The target is a eukaryotic NAD(P)-binding domain-containing protein.

Target sequence: MSNNRSALFLGATGAVGKALLIDLLKSGNYKTITTIGRREFEYNGPNKEALIQKVVSFEKLDDHKEAFTGSYDTVFCTLGTTRADAGSVENFVKIDKDYVINAAKLIRQQNPSEDLHFLYCSSAGANPKSSFLYMKTKGEIEQELTEIGFNKVTIFRPGVLKADRVRYNFRYIELLFVLFVNLIDYVIPRKAIVHVDVVGRAMRKVATEEVEFEDYEITLADNGTLIETANHKKIHEIAS

Starting minibinder sequence: SRLEELHDAFLEADPEERERILGEALDEALNSDDGAEHVAFFKFLYVNLNSDDDDDVEFAASALVFFQEYFQ

Here is the predicted structure of the unmutated complex.
């Protein structure tokens, strides 16, 4: 049954997204993986024939409805934005929310009869009642995703992400941050830091394997959506 | 210092107040050019990341995740 599945993928060019996409293609669990993004990217790894790339404008999603239509059973969402793209803290959080929610709504609208599992990479501390705007926005995204009418929503809340690739725009405080993260990972490994490969593997395993969630990690929404939540510690456990 | 005062208040605060104090500490550190303030902020985070209380760890991790995503 594993080779008949089709997945839709948002955010394939981000750090977690790249790691997840590569892991999915290597695993072969999906016959097709359709990526939705702002531009095409190069992929020369295993199973590239399963990869279908579609280019859209996230500001004009209504012009791209056909890109979202298909016989998917799974949606992976690792969308995010940067300060450089956003220009301000308020705009950063607004774009982050709008892109995810508008795409998720369109996916449900274009695939009304499909049994859909939506997997979202959020972040540690996401809470719609937070006074901290970033945590509040992530929590609002999580909450709104559960209201769209997917059959299952799994939310991953990783801590600080570690990747093998290093950006070389050397502001003093960015260097201090990198040194601090490396110190923390050395002194208390896995406590607050997780490699993007680990997050990607956890997301794949939840989508493709029998993963047990404890009762306090599961919620049944009033609309019938089953909600699973994997915090930072759970992500490490799933991926191990 | 202001960050030391915030840390002391954080240790005695309930969970909702802790989130607010953490946000203020982050804002203070991001708007400071003072290296001593930056070091105080990272010490604040280190103490909380090293806590046996998962809530302390999660709050500190949220501040670091915001920093990471905002400045990428």
């Amino acid at each position: 049954m594993s080779n008949n599945r089709s997945a839709l993928f948002l955010g394939a060019t981000g750090a977690v997204g790249k790691a997840l996409l590569i892991d999915l293609l290597k695993s072969g669990n999906y016959k097709t993986i359709t990526t939705i993004g702002r531009r095409e990217f190069e992929y020369n790894g295993p199973n590239k024939e399963a990869l279908i790339q579609k280019v859209v404008s996230f500001e004009k999603l209504d012009d791209h409805k056909e890109a979202f239509t298909g016989s998917y059973d799974t949606v992976f969402c690792t969308l995010g934005t940067t300060r450089a793209d956003a220009g301000s803290v308020e705009n950063f959080v607004k774009i982050d929310k709008d892109y995810v929610i508008n795409a998720a709504k369109l996916i449900r609208q274009q695939n009304p009869s499909e049994d859909l599992h939506f997997l979202y990479c959020s972040s540690a501390g996401a809470n719609p009642k937070s006074s901290f705007l970033y945590m509040k926005t992530k929590g609002e995204i999580e909450q709104e995703l559960t209201e769209i009418g997917f059959n299952k929503v799994t939310i991953f809340r990783p801590g600080v992400l570690k990747a093998d690739r290093v950006r070389y725009n050397f502001r003093y405080i960015e260097l201090l941050f990198v040194l601090f993260v490396n110190l923390i990972d050395y002194v208390i490994p896995r406590k607050a830091i997780v490699h993007v490969d680990v997050v990607g593997r956890a997301m794949r395993k939840v989508a493709t394997e029998e993963v047990e969630f404890e009762d306090y990690e599961i919620t049944l929404a009033d609309n019938g959506t089953l909600i699973e939540t994997a915090n930072h510690k759970k992500i490490h456990e799933i991926a191990s | 210092s202001r960050l030391e005062e915030l840390h002391d208040a954080f240790l005695e605060a309930d969970p909702e107040e802790r989130e607010r104090i953490l946000g203020e500490a982050l804002d203070e550190a991001l708007n400071s050019d003072d290296g001593a303030e930056h070091v105080a902020f990272f010490k604040f985070l280190y103490v909380n990341l090293n806590s046996d209380d998962d809530d302390d760890v999660e709050f500190a991790a949220s501040a670091l995740v915001f920093f990471q995503e905002y400045f990428q």

All structures and binding effects below are model predictions, and experiments could show something different.

## Candidate 1: A61L, F67Y

Together, A61L and F67Y are predicted to be strongly beneficial. The starting design has no reliable placement on the target, whereas this one docks with Leu61 against the target's Ala192 and His232, and Tyr67 against its Phe177. Both mutations lie in binder helix 4 and plausibly give it more surface to rest on, though their contributions can't be separated. This becomes the current lead.

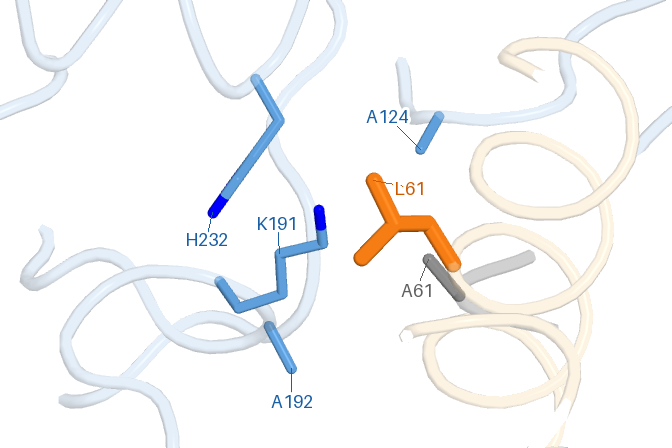
A61L near target Ala192 and His232, with the old side chain gray, the new one orange and target residues blue. Each close-up shows one of several predicted models, with close polar atoms joined by dashes; the discussion ignores those that don't recur across predictions.

## Candidate 2: L49R, E69D

L49R with E69D gives a much poorer predicted binder, and both are dropped. In the current lead, Leu49 in helix 3 lies against target Ile184 and hydrogen-bonds through its backbone to target Lys191, while Glu69 rests on target Tyr134. The mutant no longer docks convincingly. A charge beside the nonpolar isoleucine could be responsible, but the shorter acid at 69 may also matter.

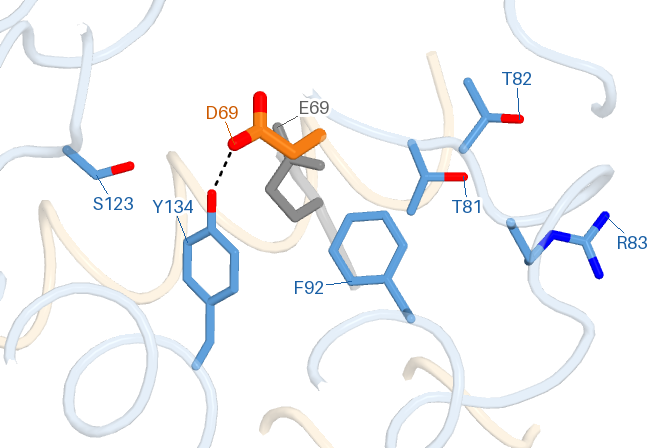
E69D with target Arg83, Phe92 and Tyr134.

## Candidate 3: G35I, S62N

The pair G35I and S62N is expected to hurt, so the current lead stays. Ile35 only grazes target Tyr172 and Leu176, as glycine did. In helix 4, Asn62 keeps serine's contact with target Met135 and trades the target's Gly125 for Phe132. Elsewhere, binder Glu19 gains contact with Phe132 while binder Leu26 loses it. This reshuffling doesn't clearly explain the decline.

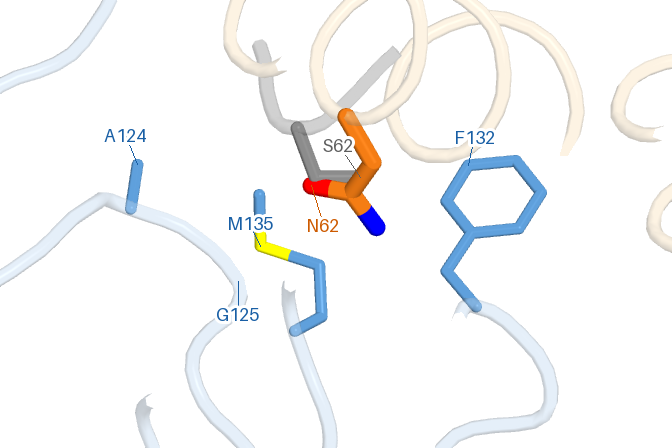
S62N among target Gly125, Phe132 and Met135.

## Candidate 4: L26A, Q72S

L26A plus Q72S is predicted to be neutral and isn't carried forward. Ala26 in helix 2 still reaches target Phe132, while Ser72 at the binder's C-terminus only brushes target Arg83, where glutamine packed. Neither long side chain seems essential, although new contacts, including binder Phe66 on target Phe132, may compensate.

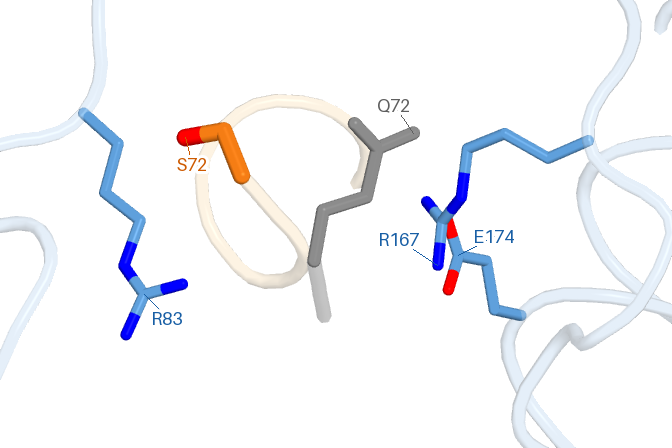
Q72S near target Arg83, Arg167 and Glu174.

## Candidate 5: L49F, F66S

Combining L49F and F66S is predicted to be deleterious. Phe49 sits on target Ala192 in place of leucine's contacts with Ile184 and Lys191. In helix 4, Phe66 had packed against target Tyr134, but serine merely skims the target's Phe132 and Met135. Losing a ring from this aromatic patch is a plausible cost. Neither mutation is kept.

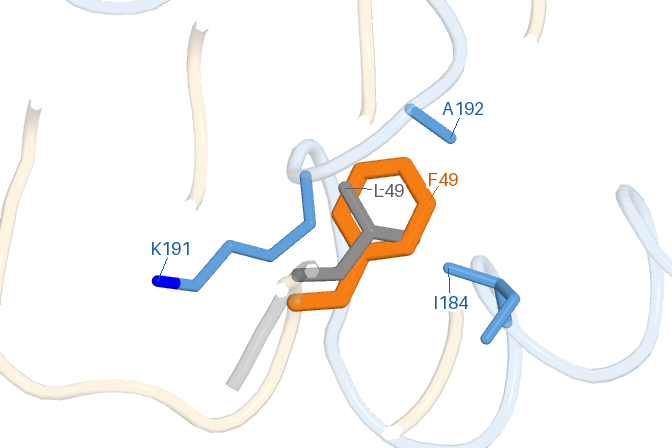
L49F beside target Ile184, Lys191 and Ala192.

## Candidate 6: Q68A, F71A

With Q68A and F71A, the design is a poorer predicted binder than the current lead and is set aside. Ala68 still touches target Phe177 but cannot make glutamine's hydrogen bond to the backbone of target Leu161. Ala71 gives up the ring's packing on target Ile173. Either loss could loosen the end of helix 4.

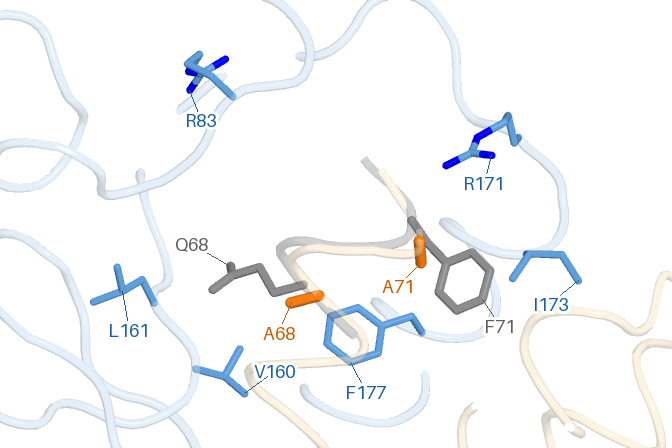
Q68A and F71A with target Leu161, Ile173 and Phe177.

## Candidate 7: E58D, Q68L

E58D and Q68L are expected to hurt badly and are discarded. Both original side chains hydrogen-bond to the target's backbone, Glu58 at Gly125 and Gln68 at Leu161, and the mutant has no dependable binding position. Aspartate may be too short to reach, and leucine's side chain cannot hydrogen-bond, so these polar links may help align helix 4.

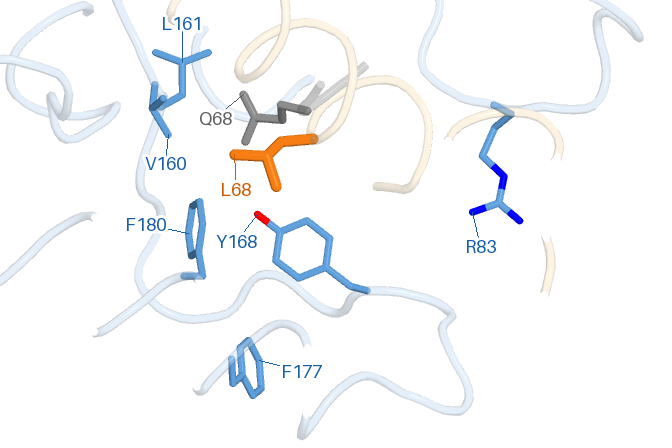
Q68L near target Val160, Leu161 and Phe177.

## Candidate 8: D33L, F42I, L45M

The combination of D33L, F42I and L45M is predicted to be deleterious. Phe42 in helix 3 spans the target's Leu176, Phe177 and Phe180, whereas isoleucine reaches only Phe180. Loop residue 33 and helix residue 45 lose their faint contacts with target Ile173 and Phe180, respectively. Thinner coverage of this hydrophobic target helix is a likely cause, and the current lead stands.

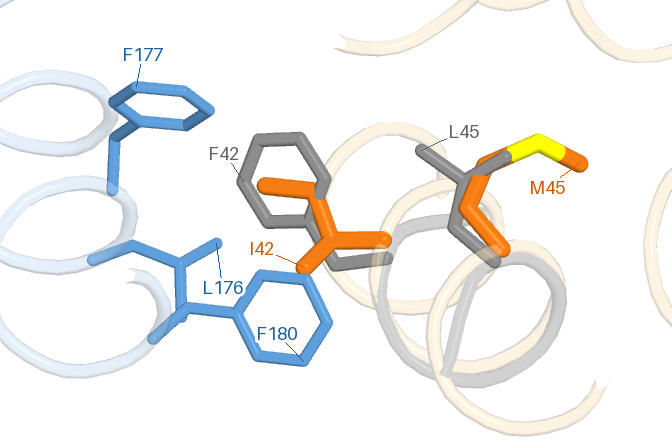
F42I and L45M by target Leu176, Phe177 and Phe180, with the old binder overlaid on the new pose.

## Candidate 9: L61A, V65A

Trimming helix 4 with L61A and V65A yields a poorer predicted binder, which is not kept. Leu61 had rested on target Ala192 and His232, and Val65 on target Met135 and Gly159. The alanines make only glancing contacts around target Val160. They probably leave this area underfilled, despite new hydrogen bonds elsewhere.

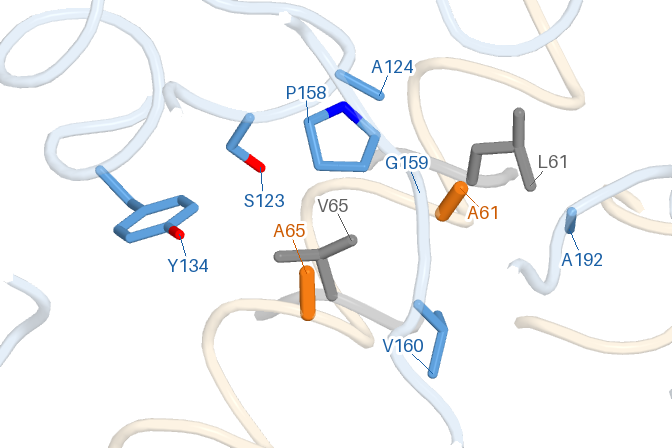
L61A and V65A facing target Gly159, Val160 and Ala192.

## Candidate 10: L45I, F71W

L45I together with F71W is expected to hurt. Ile45 packs more fully on target Phe180 than leucine did, and Trp71 adds target Arg171 to the existing Ile173 contact. Binder Ser62 loses target Gly125, but the contacts mostly increase and offer no clear explanation. The current lead is unchanged.

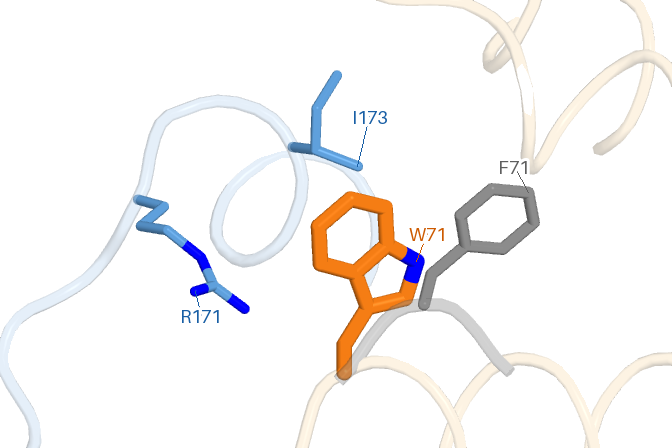
F71W next to target Arg171 and Ile173.

## Candidate 11: F42A, L64K

F42A and L64K are predicted to be severely deleterious and go no further. In the current lead, Phe42 and Leu64 converge from different helices on the target's Phe177 and Phe180. With a ring removed and a charge introduced, no well-defined complex remains. This suggests that the patch is a hydrophobic anchor, where burying lysine would be costly.

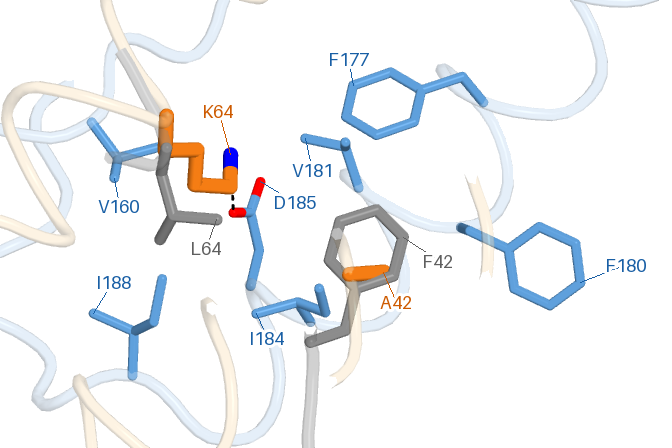
F42A and L64K around target Val160, Phe177 and Phe180.

## Candidate 12: V57L, V65L, F71I

A design carrying V57L, V65L and F71I is a poorer predicted binder, so none is retained. Leu57 keeps valine's contact with target Lys191, and residue 71 shifts from the target's Ile173 to Glu174 and Phe177. Leu65 leaves target Met135 but spreads onto Ser123, Tyr134, Val160 and Leu161. Binder Leu61 and Ser62 both lose contacts, hinting that helix 4 seats differently.

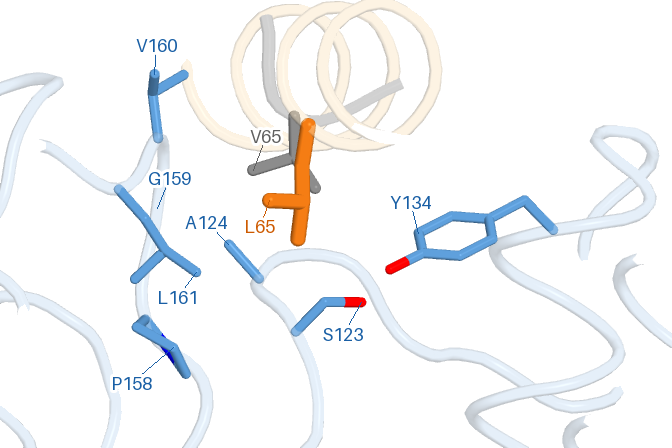
V65L amid target Ser123, Tyr134, Val160 and Leu161.

## Candidate 13: L49F, F71T

Pairing L49F with F71T is predicted to be beneficial, making this the current lead. Phe49 loses the backbone hydrogen bond to target Lys191 but extends beyond the target's Ile184 to Phe180, Ile188 and Ala192. Nearby, binder Tyr46 gains target Leu183. Thr71 leaves target Ile173 and has no stable partner.

Broader hydrophobic packing by helix 3 may explain the gain. Phe49 sat differently in candidate 5, so its value appears to depend on the accompanying mutations.

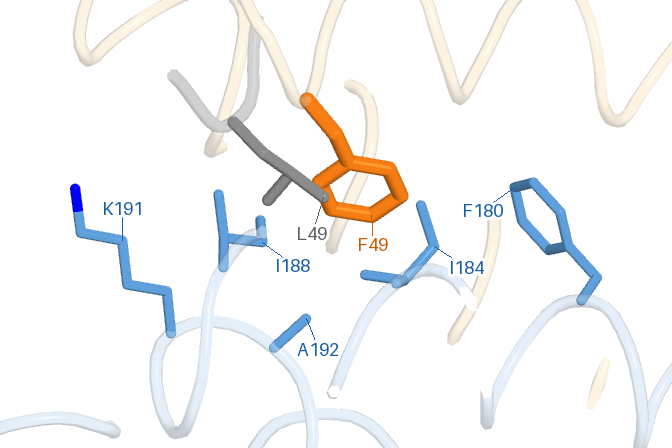
L49F with target Phe180, Ile184, Ile188 and Ala192.

## Candidate 14: D33A, F59M, L64N

D33A, F59M and L64N are collectively expected to hurt a great deal and are rejected. The binder can no longer be placed reliably. Asp33 and Phe59 had only light contact with target Ile173 and Phe132, respectively, while Leu64 nestled against the target's Val160, Phe177 and Phe180. As in candidate 11, a polar residue at 64 is a natural suspect, though it is never changed alone.

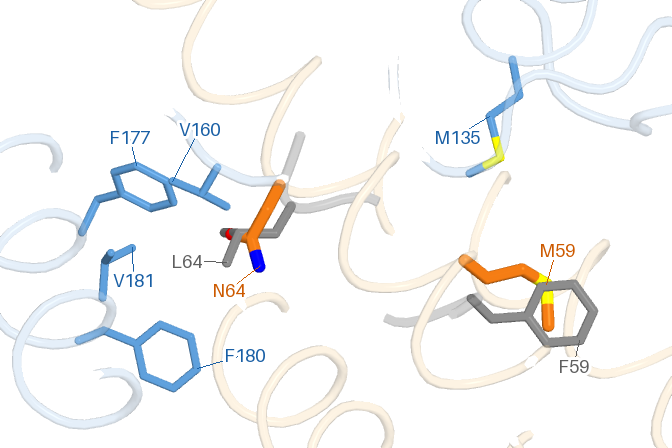
F59M and L64N with target Met135, Val160, Phe177 and Phe180.

## Candidate 15: N50R, E69A

N50R and E69A produce a better predicted binder, which takes over as the current lead. Arg50 in helix 3 lies against target Val187, which asparagine hardly reached. Ala69 retains target Tyr134 and adds Phe92. Arginine's long aliphatic stem may suit the valine, and a methyl group may sit more comfortably than a carboxylate beside aromatic rings.

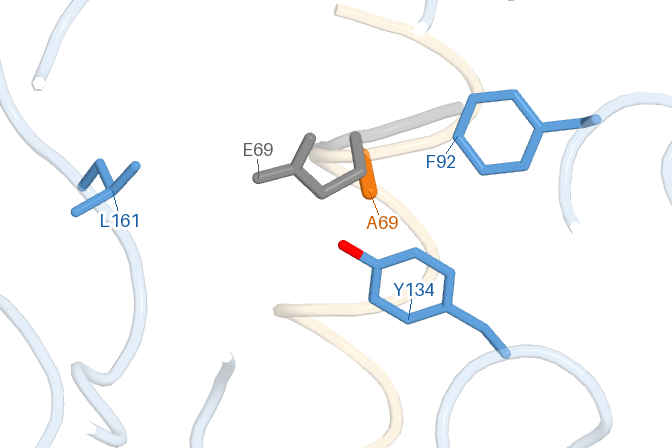
E69A beside target Phe92 and Tyr134.

## Candidate 16: A63Y, V65H, Q68R

Introducing A63Y, V65H and Q68R is predicted to be strongly deleterious, and the current lead holds. Tyr63 stays on target Phe132. His65 hydrogen-bonds to target Tyr134 and the Gly159 backbone but loses valine's packing on Met135 and Val160. Arg68 exchanges the bond to target Leu161 for a salt bridge with Glu174.

Binder Ala69 and Tyr70 also lose packing. The new polar interactions may not repay those losses and the cost of stripping water from the side chains.

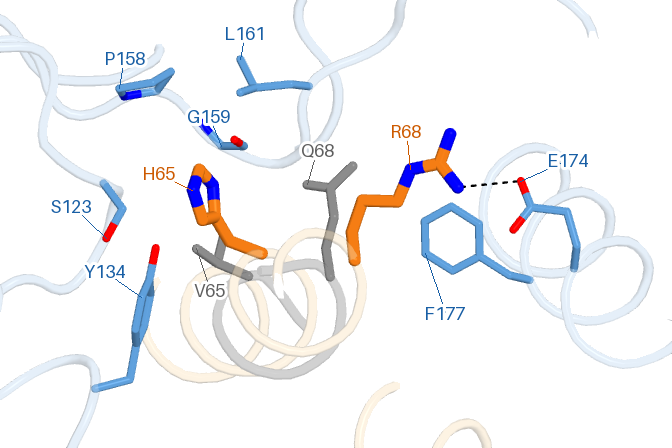
V65H and Q68R with target Tyr134, Gly159, Leu161 and Glu174.

## Candidate 17: D33I, F49M

D33I with F49M makes a far poorer predicted binder and is not adopted. Ile33 loses a marginal contact with target Ile173. Met49 lies on target Lys191 and Ala192, away from the Phe180, Ile184 and Ile188 cluster that held the ring, and binder Tyr46 loses target Leu183 and Ile184. Flexible methionine may be less able to hold helix 3 in place.

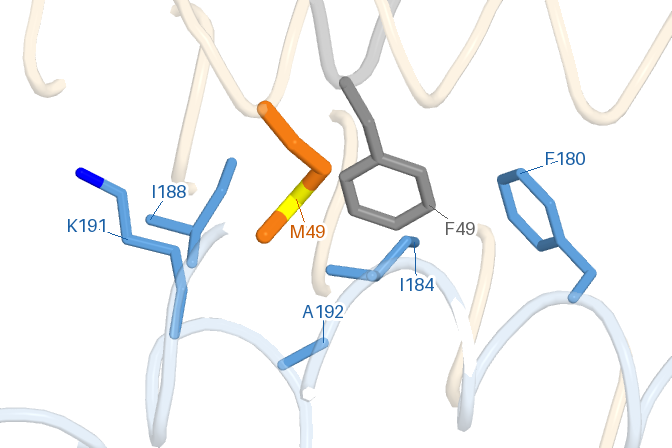
F49M near target Ile184, Ile188, Lys191 and Ala192.

## Candidate 18: N31R, S62N, V65I

N31R, S62N and V65I are together expected to help, and all are kept. Arg31 in helix 2 just reaches target Glu90, where asparagine had no steady contact. Asn62 keeps target Phe132 and Met135, and Ile65 keeps target Met135, Gly159 and Val160. Binder Leu30 and Phe66 gain target Val89 and Leu133, respectively, while binder Leu61 loses target Ala124 and binder Ala69 loses target Phe92.

Isoleucine may fill the site better while preserving valine's branching, but no mutation is isolated, and S62N also appeared in the poorer candidate 3.

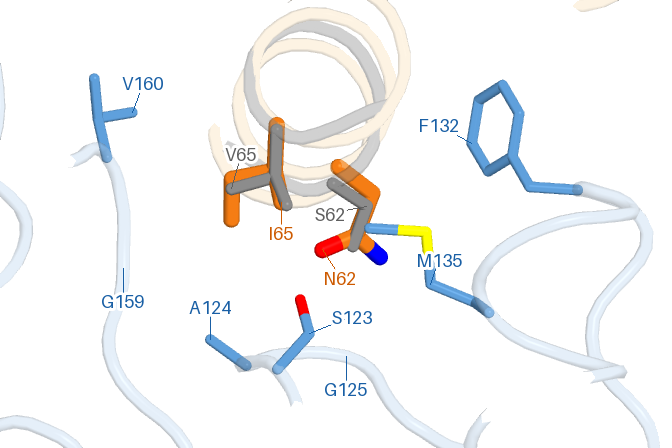
S62N and V65I against target Phe132, Met135, Gly159 and Val160.

Candidate 18 is the best design overall, a far better predicted binder than the start, with a confidently modelled interface. It carries N31R, L49F, N50R, A61L, S62N, V65I, F67Y, E69A and F71T.

Final sequence: SRLEELHDAFLEADPEERERILGEALDEALRSDDGAEHVAFFKFLYVNFRSDDDDDVEFALNALIFYQAYTQ

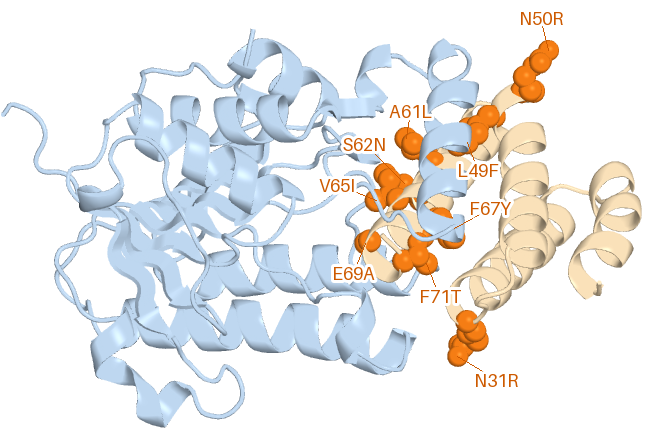
The final complex, with the target pale blue, the binder pale orange and side chains that differ from the start as orange spheres.

For this target, the predictions favor a broad hydrophobic face built from binder helices 3 and 4. Helix 3 does best with aromatic rings, with Phe42, Tyr46 and Phe49 covering the target's nonpolar stretch from Leu176 to Ile188. On helix 4, the favored arrangement puts Leu61 on target Ala192, Leu64 and Tyr67 on target Phe177, and a beta-branched valine or isoleucine at 65 against target Met135 and Gly159. Aromatic Phe66 and small Ala69 suit the patch around target Tyr134, while Gln68 supplies a hydrogen bond to the target's Leu161 backbone.

The predictions argue against polar residues at 64, smaller side chains at 42, 61 or 66, arginine or methionine at 49, alanine, leucine or histidine at 65, and replacing Gln68. Each preference is inferred from mutations made in groups. Overall, they favor preserving the hydrophobic fit and that backbone hydrogen bond over simply adding contacts.